The target is a bacterial protein annotated as a long-chain-fatty-acid–CoA ligase, and the sequence used may be just one domain of it. The binding site is a helix and a neighboring strand, with nearby loops. The binder is a 126-residue nanobody, numbered sequentially rather than by an antibody scheme. All structures and effects described here are a model's predictions, unverified by measurement.

Target: MPNPSSYVHPIHFEDFDGFQFERLVFAYHVRAERWQTLEWYGQVGGDLGRDIWGIREDDESVCIQCVNRHKLTFAKIKEDLAKVLSAPHGIPDRFRVVERGTISAGMRDKIKAHVQAAGVKHCDL

Starting nanobody: QVQLQESGGGLVQAGGSLRLSCAASGNITDPFEMGWYRQAPGKERELVASIILGLFTDYADSVKGRFTISRDNAKNTVYLQMNSLKPEDTAVYYCAAAGQDRTRVIRNSEENFSYWGQGTQVTVSS

A model of the two together, with the target as the first chain:
């Protein structure tokens, strides 16, 4: 009979505080995609609303927002996007939301439409 | 003050194996990234392998499938298992680390690492 041998427990996102979640999201993205630069602006009062900002090798700018809530709200996305767009660093080519839970298809469509209407070419959820 | 100490270098025949170790000591807590660079005579120093948070690895194309990086987070120690060694792997191998507060990564830049070891020689004979 095989013996139980796992000494590594799965990481449970519900146990993370906001700093730990953002750090993990940043660490994951450093290796998951090819970046010219990728920067994490910290938990609170980052660079005028940006959590993570990167320039991919193909020059696509990506803003990555981390939502460490049990449920993502449209109001939160509007607030985050408005802060990001009001800053002098410009409109990102891609706005990506990373959150702990799942998002309904209706909510995904609503968020994508709002983000694209504001001038962002791509939105990932 | 942070110190990185490499060990495990030496002379080995082609096809052989070595395991490098690098222990971080001093005022360093939970490094964001640790890794290995190498520099052969007359060449630029190049990234060999790195590991972020003990989870996410990167390897130079020339060592993929032959080298394995791992990290013991409790000891702040990183290891490089080097198998199927070739004469082209001959170089001084440097341990490097980024502190826990690193928030920016620049592609292919040594600036990503704040701390460096003195290096250990690996020589692979034909």
């Amino acid at each position: 009979m095989p013996n139980p041998s796992s000494y590594v427990h799965p990481i449970h996102f519900e146990d993370f505080d906001g700093f730990q979640f953002e750090r993990l999201v940043f660490a994951y993205h450093v290796r998951a995609e090819r970046w010219q630069t990728l920067e994490w602006y910290g938990q609170v009062g980052g660079d005028l609303g940006r959590d993570i900002w990167g320039i991919r090798e193909d020059d696509e700018s990506v803003c990555i927002q981390c939502v460490n809530r049990h449920k993502l709200t449209f109001a939160k996305i509007k607030e985050d996007l408005a802060k990001v767009l009001s800053a002098p660093h410009g409109i990102p080519d891609r706005f990506r939301v990373v959150e702990r839970g799942t998002i309904s298809a209706g909510m995904r469509d609503k968020i994508k439409a709002h983000v694209q209407a504001a001038g962002v070419k791509h939105c990932d959820l | 003050q942070v110190q990185l100490q490499e060990s495990g270098g030496g002379l080995v025949q082609a096809g052989g194996s070595l395991r490098l170790s690098c222990a971080a000591s001093g005022n360093i807590t939970d490094p964001f990234e640790m890794g290995w660079y190498r520099q052969a005579p007359g060449k630029e120093r190049e990234l060999v392998a790195s590991i972020i948070l003990g989870l996410f690895t990167d390897y130079a194309d020339s060592v993929k499938g032959r080298f394995t990086i791992s990290r013991d987070n409790a000891k702040n120690t990183v290891y490089l298992q080097m198998n199927s060694l070739k004469p082209e792997d001959t170089a001084v191998y440097y341990c490097a680390a980024a502190g826990q507060d690193r928030t920016r990564v620049i592609r292919n830049s040594e600036e990503n690492f704040s701390y460096w070891g003195q290096g250990t020689q690996v020589t692979v004979s034909s």

At the outset, CDR1 and CDR2 cover the target's helix from R23 to R31, while CDR3 pairs its backbone with the target's strand from Q36 to W40. Each round makes one or more swaps in the working design, the best so far.

## Round 1: D30Y+E33K+V105L

The binder's D30 and E33 form salt bridges with target R23 and R31, and its V105 rests on target F26 and V30. Our model estimates that D30Y+E33K+V105L greatly diminishes binding. No reliable pose emerges. Removing both acids and putting lysine opposite an arginine is a plausible cause, though no swap is isolated.

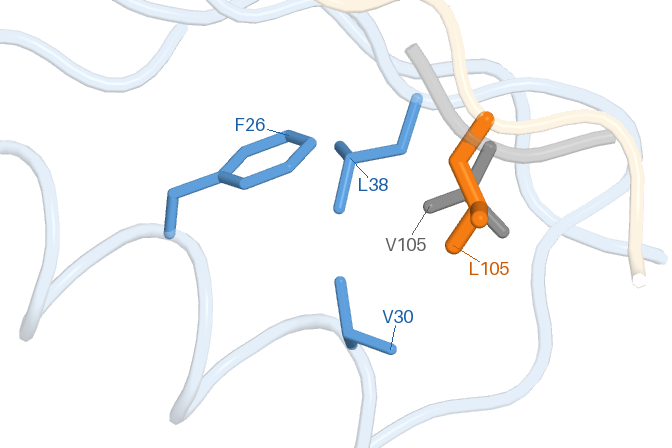
V105L near target F26, V30 and L38, with the old side chain gray, the new one orange and target residues blue. Each close-up shows one of several predicted models, with close polar atoms joined by dashes; a bond that most other predictions lack is treated as absent in the text.

## Round 2: S50A+L53V+L55M

In CDR2, S50 hydrogen-bonds to target R31, L53 lies against target A27, and L55 grazes target L24. Placed in the working design, S50A+L53V+L55M leaves predicted binding about where it was. The hydrogen bond disappears and binder F56 loses its packing on R31, but binder D58 gains a salt bridge there. V53 keeps A27 and M55 settles on L24, so gains may offset losses. The swaps are not kept.

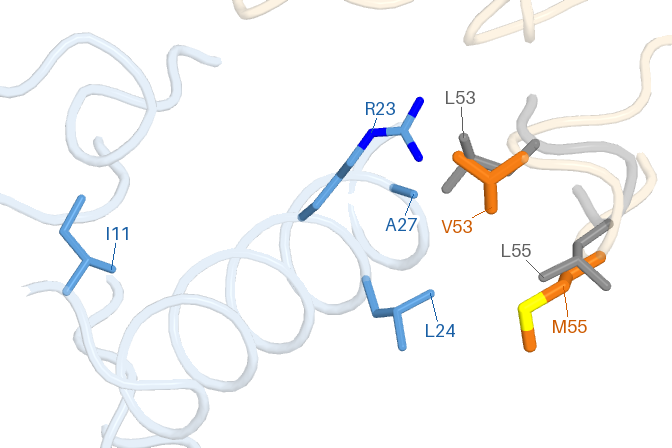
L53V and L55M near target R23, L24 and A27.

## Round 3: V105L

Besides touching target F26 and V30, the binder's V105 shares a backbone hydrogen bond with target L38. According to the structural model, V105L alone decreases binding. Leucine retains V30 and the backbone bond but loses F26. Its shape probably fits less well among the existing neighbors, and valine stays.

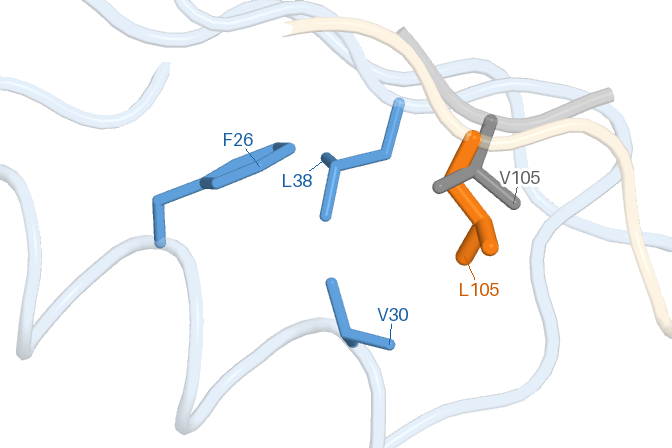
V105L beside target F26, V30 and L38.

## Round 4: E33Y+R104E+V105Q

Binder E33 pairs with target R31, binder R104 pairs with target E39, and V105 supplies nonpolar packing. The E33Y+R104E+V105Q variant is predicted to bind far worse, and the model cannot place it with confidence. Any swap could contribute: tyrosine lacks the charge, glutamate would face another acid, and glutamine brings a polar group to a greasy patch.

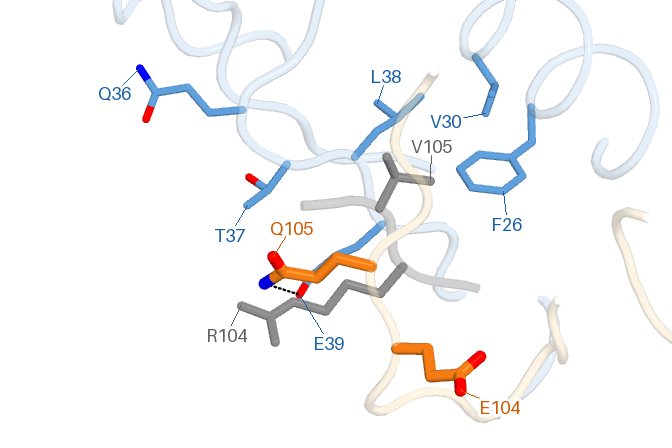
V105Q and R104E near target F26, V30, L38 and E39.

## Round 5: E33Y+F56W+R107E

Binder E33 engages target R31, and F56 covers target L24, A27, Y28 and R31. Binder R107 touches target W35 and Q36 and forms a salt bridge with target E57. When E33Y+F56W+R107E is introduced, the modeled complex is much weaker, with no dependable pose. Lost charge pairing and a bulkier ring are both suspects. Every variant that replaces E33 fares badly, but each also carries other swaps.

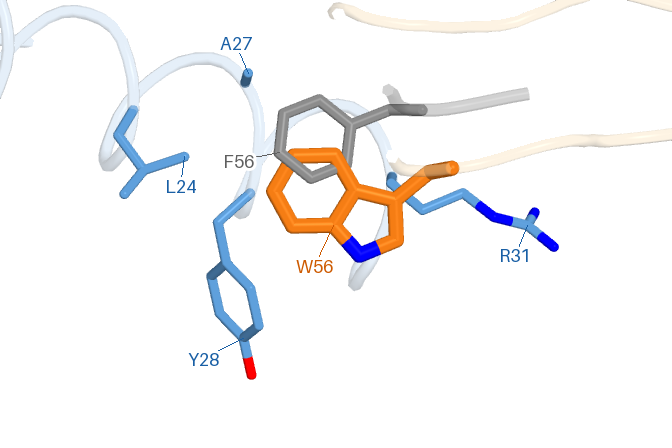
F56W against target L24, A27, Y28 and R31.

## Round 6: F32V+R102Y+V105W

The binder's F32 sits on target F26 and A27, R102 brushes target F26 and W40, and V105 contacts target F26 and V30. Modeled together, F32V+R102Y+V105W appears to leave binding essentially unaffected. V32 makes little contact, but Y102 now covers F26, while W105 spans target V30 and W35. The new rings may compensate for the lost one, which suggests position 105 can accept bulk when other residues change too. The working design stands.

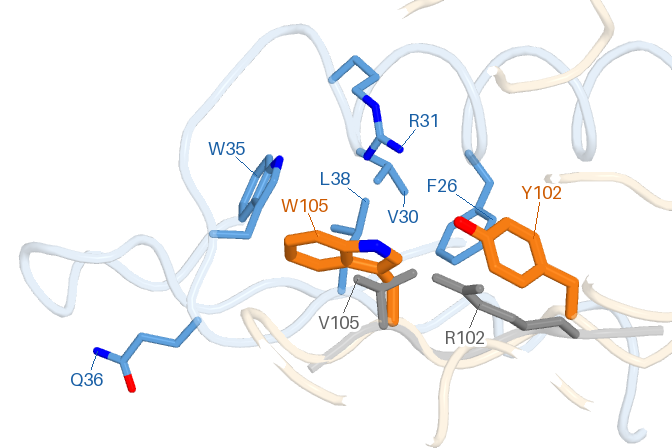
V105W and R102Y near target F26, V30, W35 and L38.

## Round 7: F32Y

This swap adds a hydroxyl to the CDR1 ring that lies on target F26 and A27. Our model estimates that F32Y diminishes binding. With no trustworthy pose the reason is uncertain, but a hydroxyl could be costly to bury against this nonpolar surface.

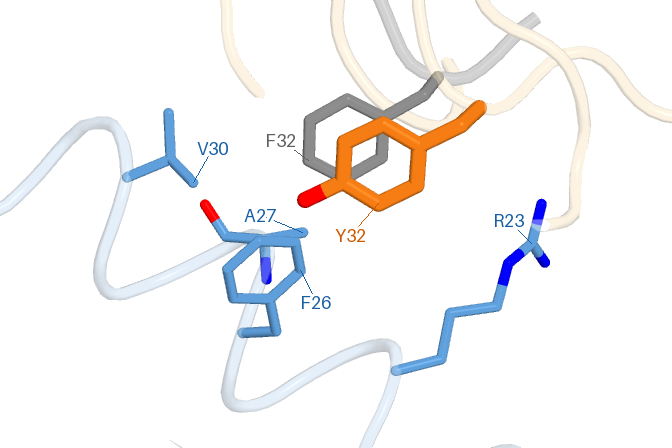
F32Y near target R23, F26, A27 and V30.

## Round 8: I106L

The binder's I106 only skims Q36 and T37 on the target's strand. In the working design, I106L leaves predicted binding much as it was. Leucine makes fuller contact with T37, apparently too little to matter, and is not retained.

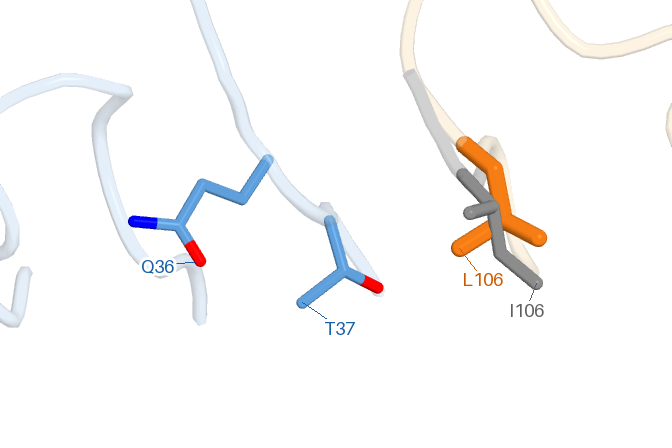
I106L beside target Q36 and T37.

## Round 9: D30N+F32L+T57G

Binder D30 holds target R23 by a salt bridge and a backbone hydrogen bond, F32 meets target F26 and A27, and binder T57 grazes target R31. According to the model, D30N+F32L+T57G decreases binding. N30 keeps the hydrogen bond without the salt bridge, L32 keeps F26 without A27, and G57 remains marginal. Either lost contact, or the added flexibility of glycine, might be responsible.

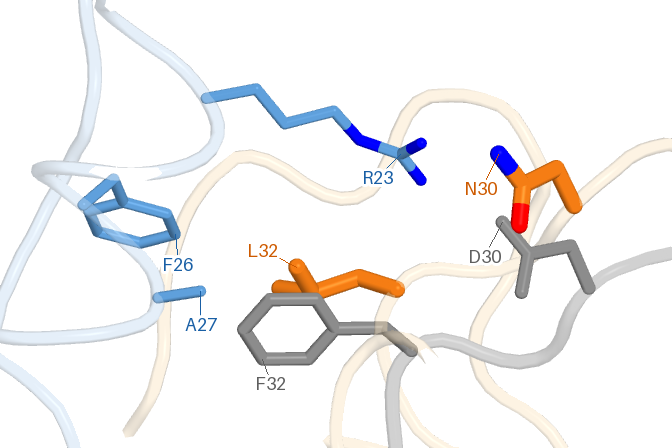
F32L and D30N facing target R23, F26 and A27.

## Round 10: T29F

T29, in CDR1, has no lasting contact with the target. The T29F variant is expected to bind about the same. Phenylalanine finds no steady partner either, so its extra surface presumably goes unused, and threonine stays.

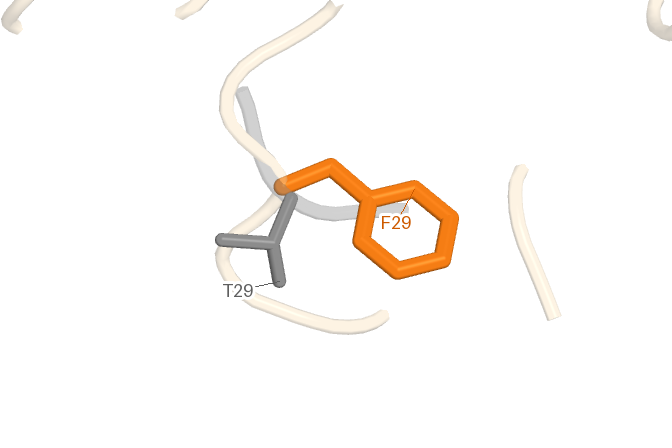
T29F, with no target residue near enough to be drawn.

## Round 11: T103N

In CDR3, T103 lies against target W40, and their backbones are hydrogen-bonded. When T103N is introduced, the predicted complex is tighter. Asparagine makes the same contacts, so these do not explain the gain. One possibility is that the loop sits more comfortably without threonine's branch next to the backbone. T103N enters the working design.

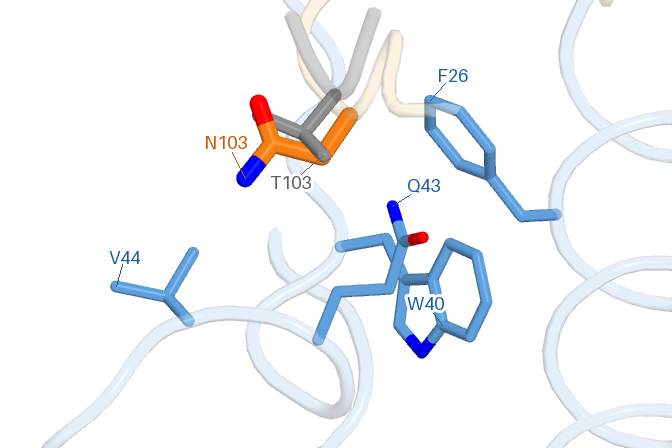
T103N near target F26, W40, Q43 and V44.

## Round 12: L55K+T57Y+Q100E

Binder L55, T57 and Q100 lightly touch target L24, R31 and R23, respectively. The modeled L55K+T57Y+Q100E combination appears to make little difference to binding. K55 leans on L24, E100 gains a backbone hydrogen bond with R23, and Y57 stays peripheral. Such contacts at the rim may scarcely repay the water they displace. The set is not adopted.

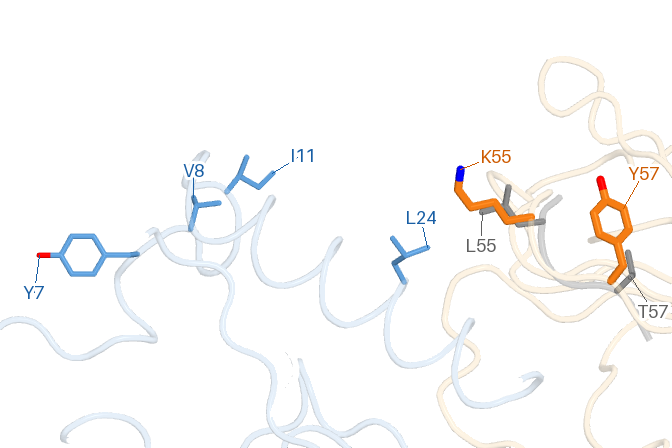
L55K and T57Y near target Y7, V8, I11 and L24.

## Round 13: L55K+I106V+S114D

Binder L55 grazes target L24, I106 now rests on target T37, and S114 has no steady target contact. Our model estimates that L55K+I106V+S114D boosts binding. Each new residue makes much the same contacts as the old, while binder V105 gains packing on target L38 and binder R107 loses it on target W35. CDR3 may be settling differently along the strand, but no single swap can be credited. All three are carried forward.

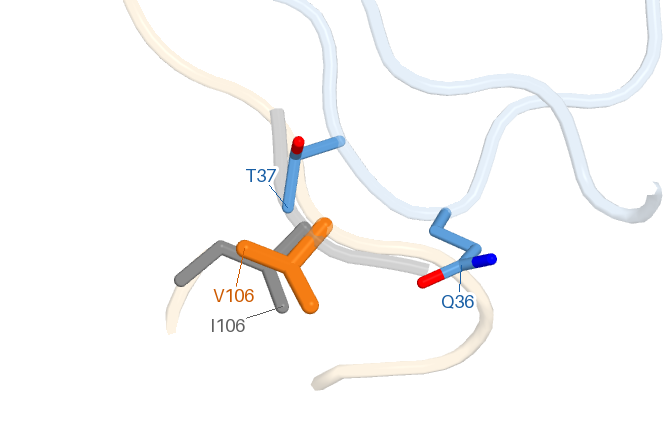
I106V beside target Q36 and T37.

## Round 14: N103S

Binder N103 touches target W40 and bonds to its backbone. Placed in the working design, N103S leaves predicted binding about level. Serine preserves both interactions, which suggests that the amide is dispensable and fits the idea that a small polar residue without threonine's branch suits this spot. Asparagine stays.

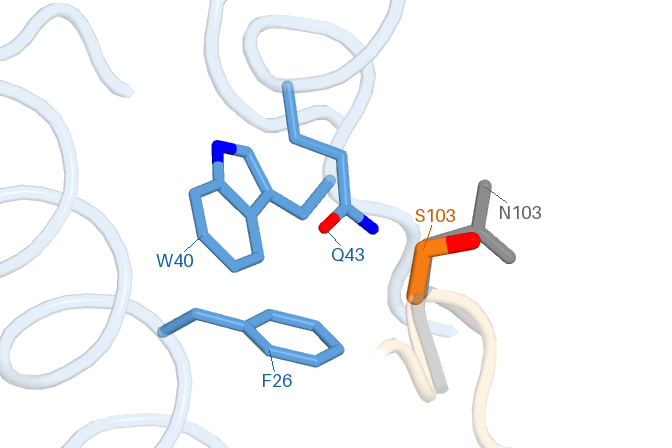
N103S near target F26, W40 and Q43.

## Round 15: R102L

The binder's R102 makes only glancing contact with target F26, W40 and Q43. According to the structural model, R102L decreases binding. Leucine no longer reaches Q43, and binder V105 loses its packing on target L38. Arginine may help position the loop. Tyrosine was tolerated here alongside other swaps, so reach or polarity could matter more than charge. R102 is retained.

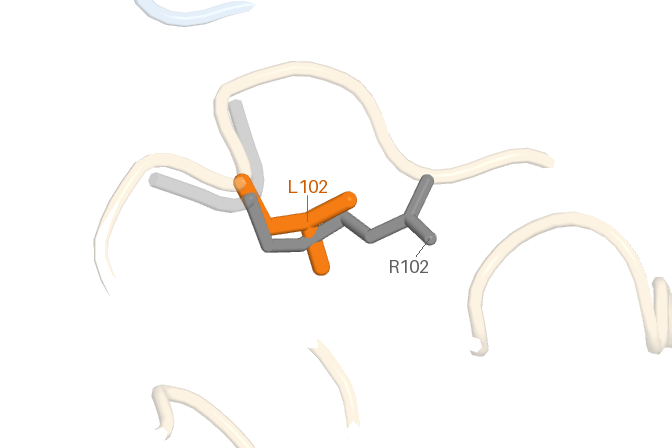
R102L, with no target residue close enough to appear.

## Round 16: K55E+D58T+Y59H

In CDR2, K55 brushes target L24, D58 lies against target R31, and Y59 has no regular partner. The K55E+D58T+Y59H variant is predicted to bind about as well as the working design. T58 maintains the R31 contact, while E55 and H59 hold nothing steadily. This edge of the interface seems tolerant of charge changes, and the swaps are set aside.

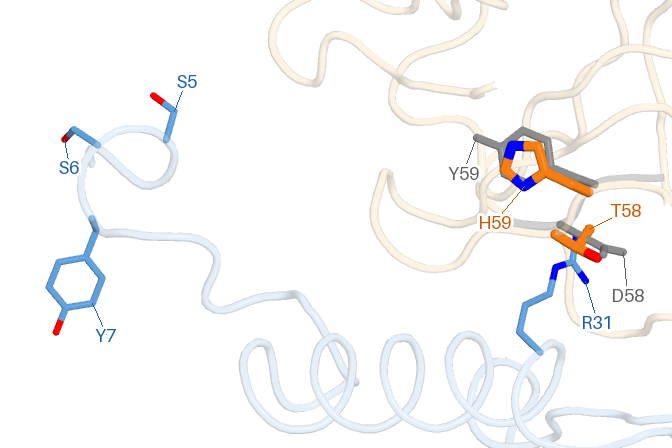
D58T and Y59H near target S5, S6, Y7 and R31.

## Round 17: D58G

This swap removes the side chain of binder D58, which rests on target R31. When D58G is introduced, the computed complex is hardly different. Glycine barely reaches R31, and binder R107 regains target W35. D58 is probably a minor partner for an arginine that binder E33 already pairs with. The swap is not kept.

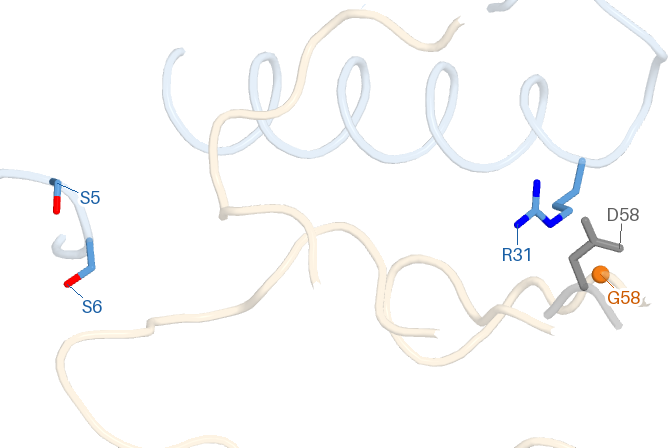
D58G near target S5, S6 and R31.

## The resulting design

The best design overall is the starting nanobody with L55K+T103N+I106V+S114D. It is predicted to bind far better than the start, with moderate confidence in the modeled interface.

Final nanobody: QVQLQESGGGLVQAGGSLRLSCAASGNITDPFEMGWYRQAPGKERELVASIILGKFTDYADSVKGRFTISRDNAKNTVYLQMNSLKPEDTAVYYCAAAGQDRNRVVRNSEENFDYWGQGTQVTVSS

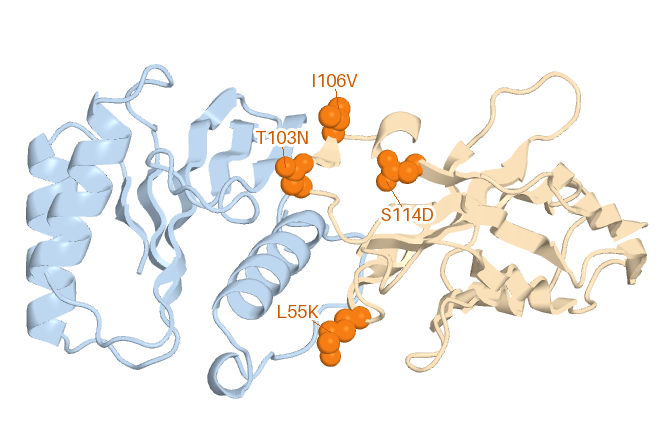
The whole final complex, with the target pale blue, the binder pale orange and side chains that differ from the start as orange spheres.

## What this target wants

On the helix, the predictions favor acids at binder positions 30 and 33, facing target R23 and R31, and nonpolar cover from binder F32, I52, L53 and F56. Along the strand, they favor CDR3 backbone pairing through positions 103, 105 and 107, with arginines at 104 and 107 facing target E39 and E57. The case for these charges rests on modeled contacts and combined swaps.

Binder position 103 does best with asparagine or serine, and 105 is well served by valine against target V30 and L38. Positions 29, 55, 58 and 106 appear forgiving. The predictions argue against removing or reversing the paired charges, and against the single swaps F32Y, R102L and V105L, even though F32Y and V105L look conservative.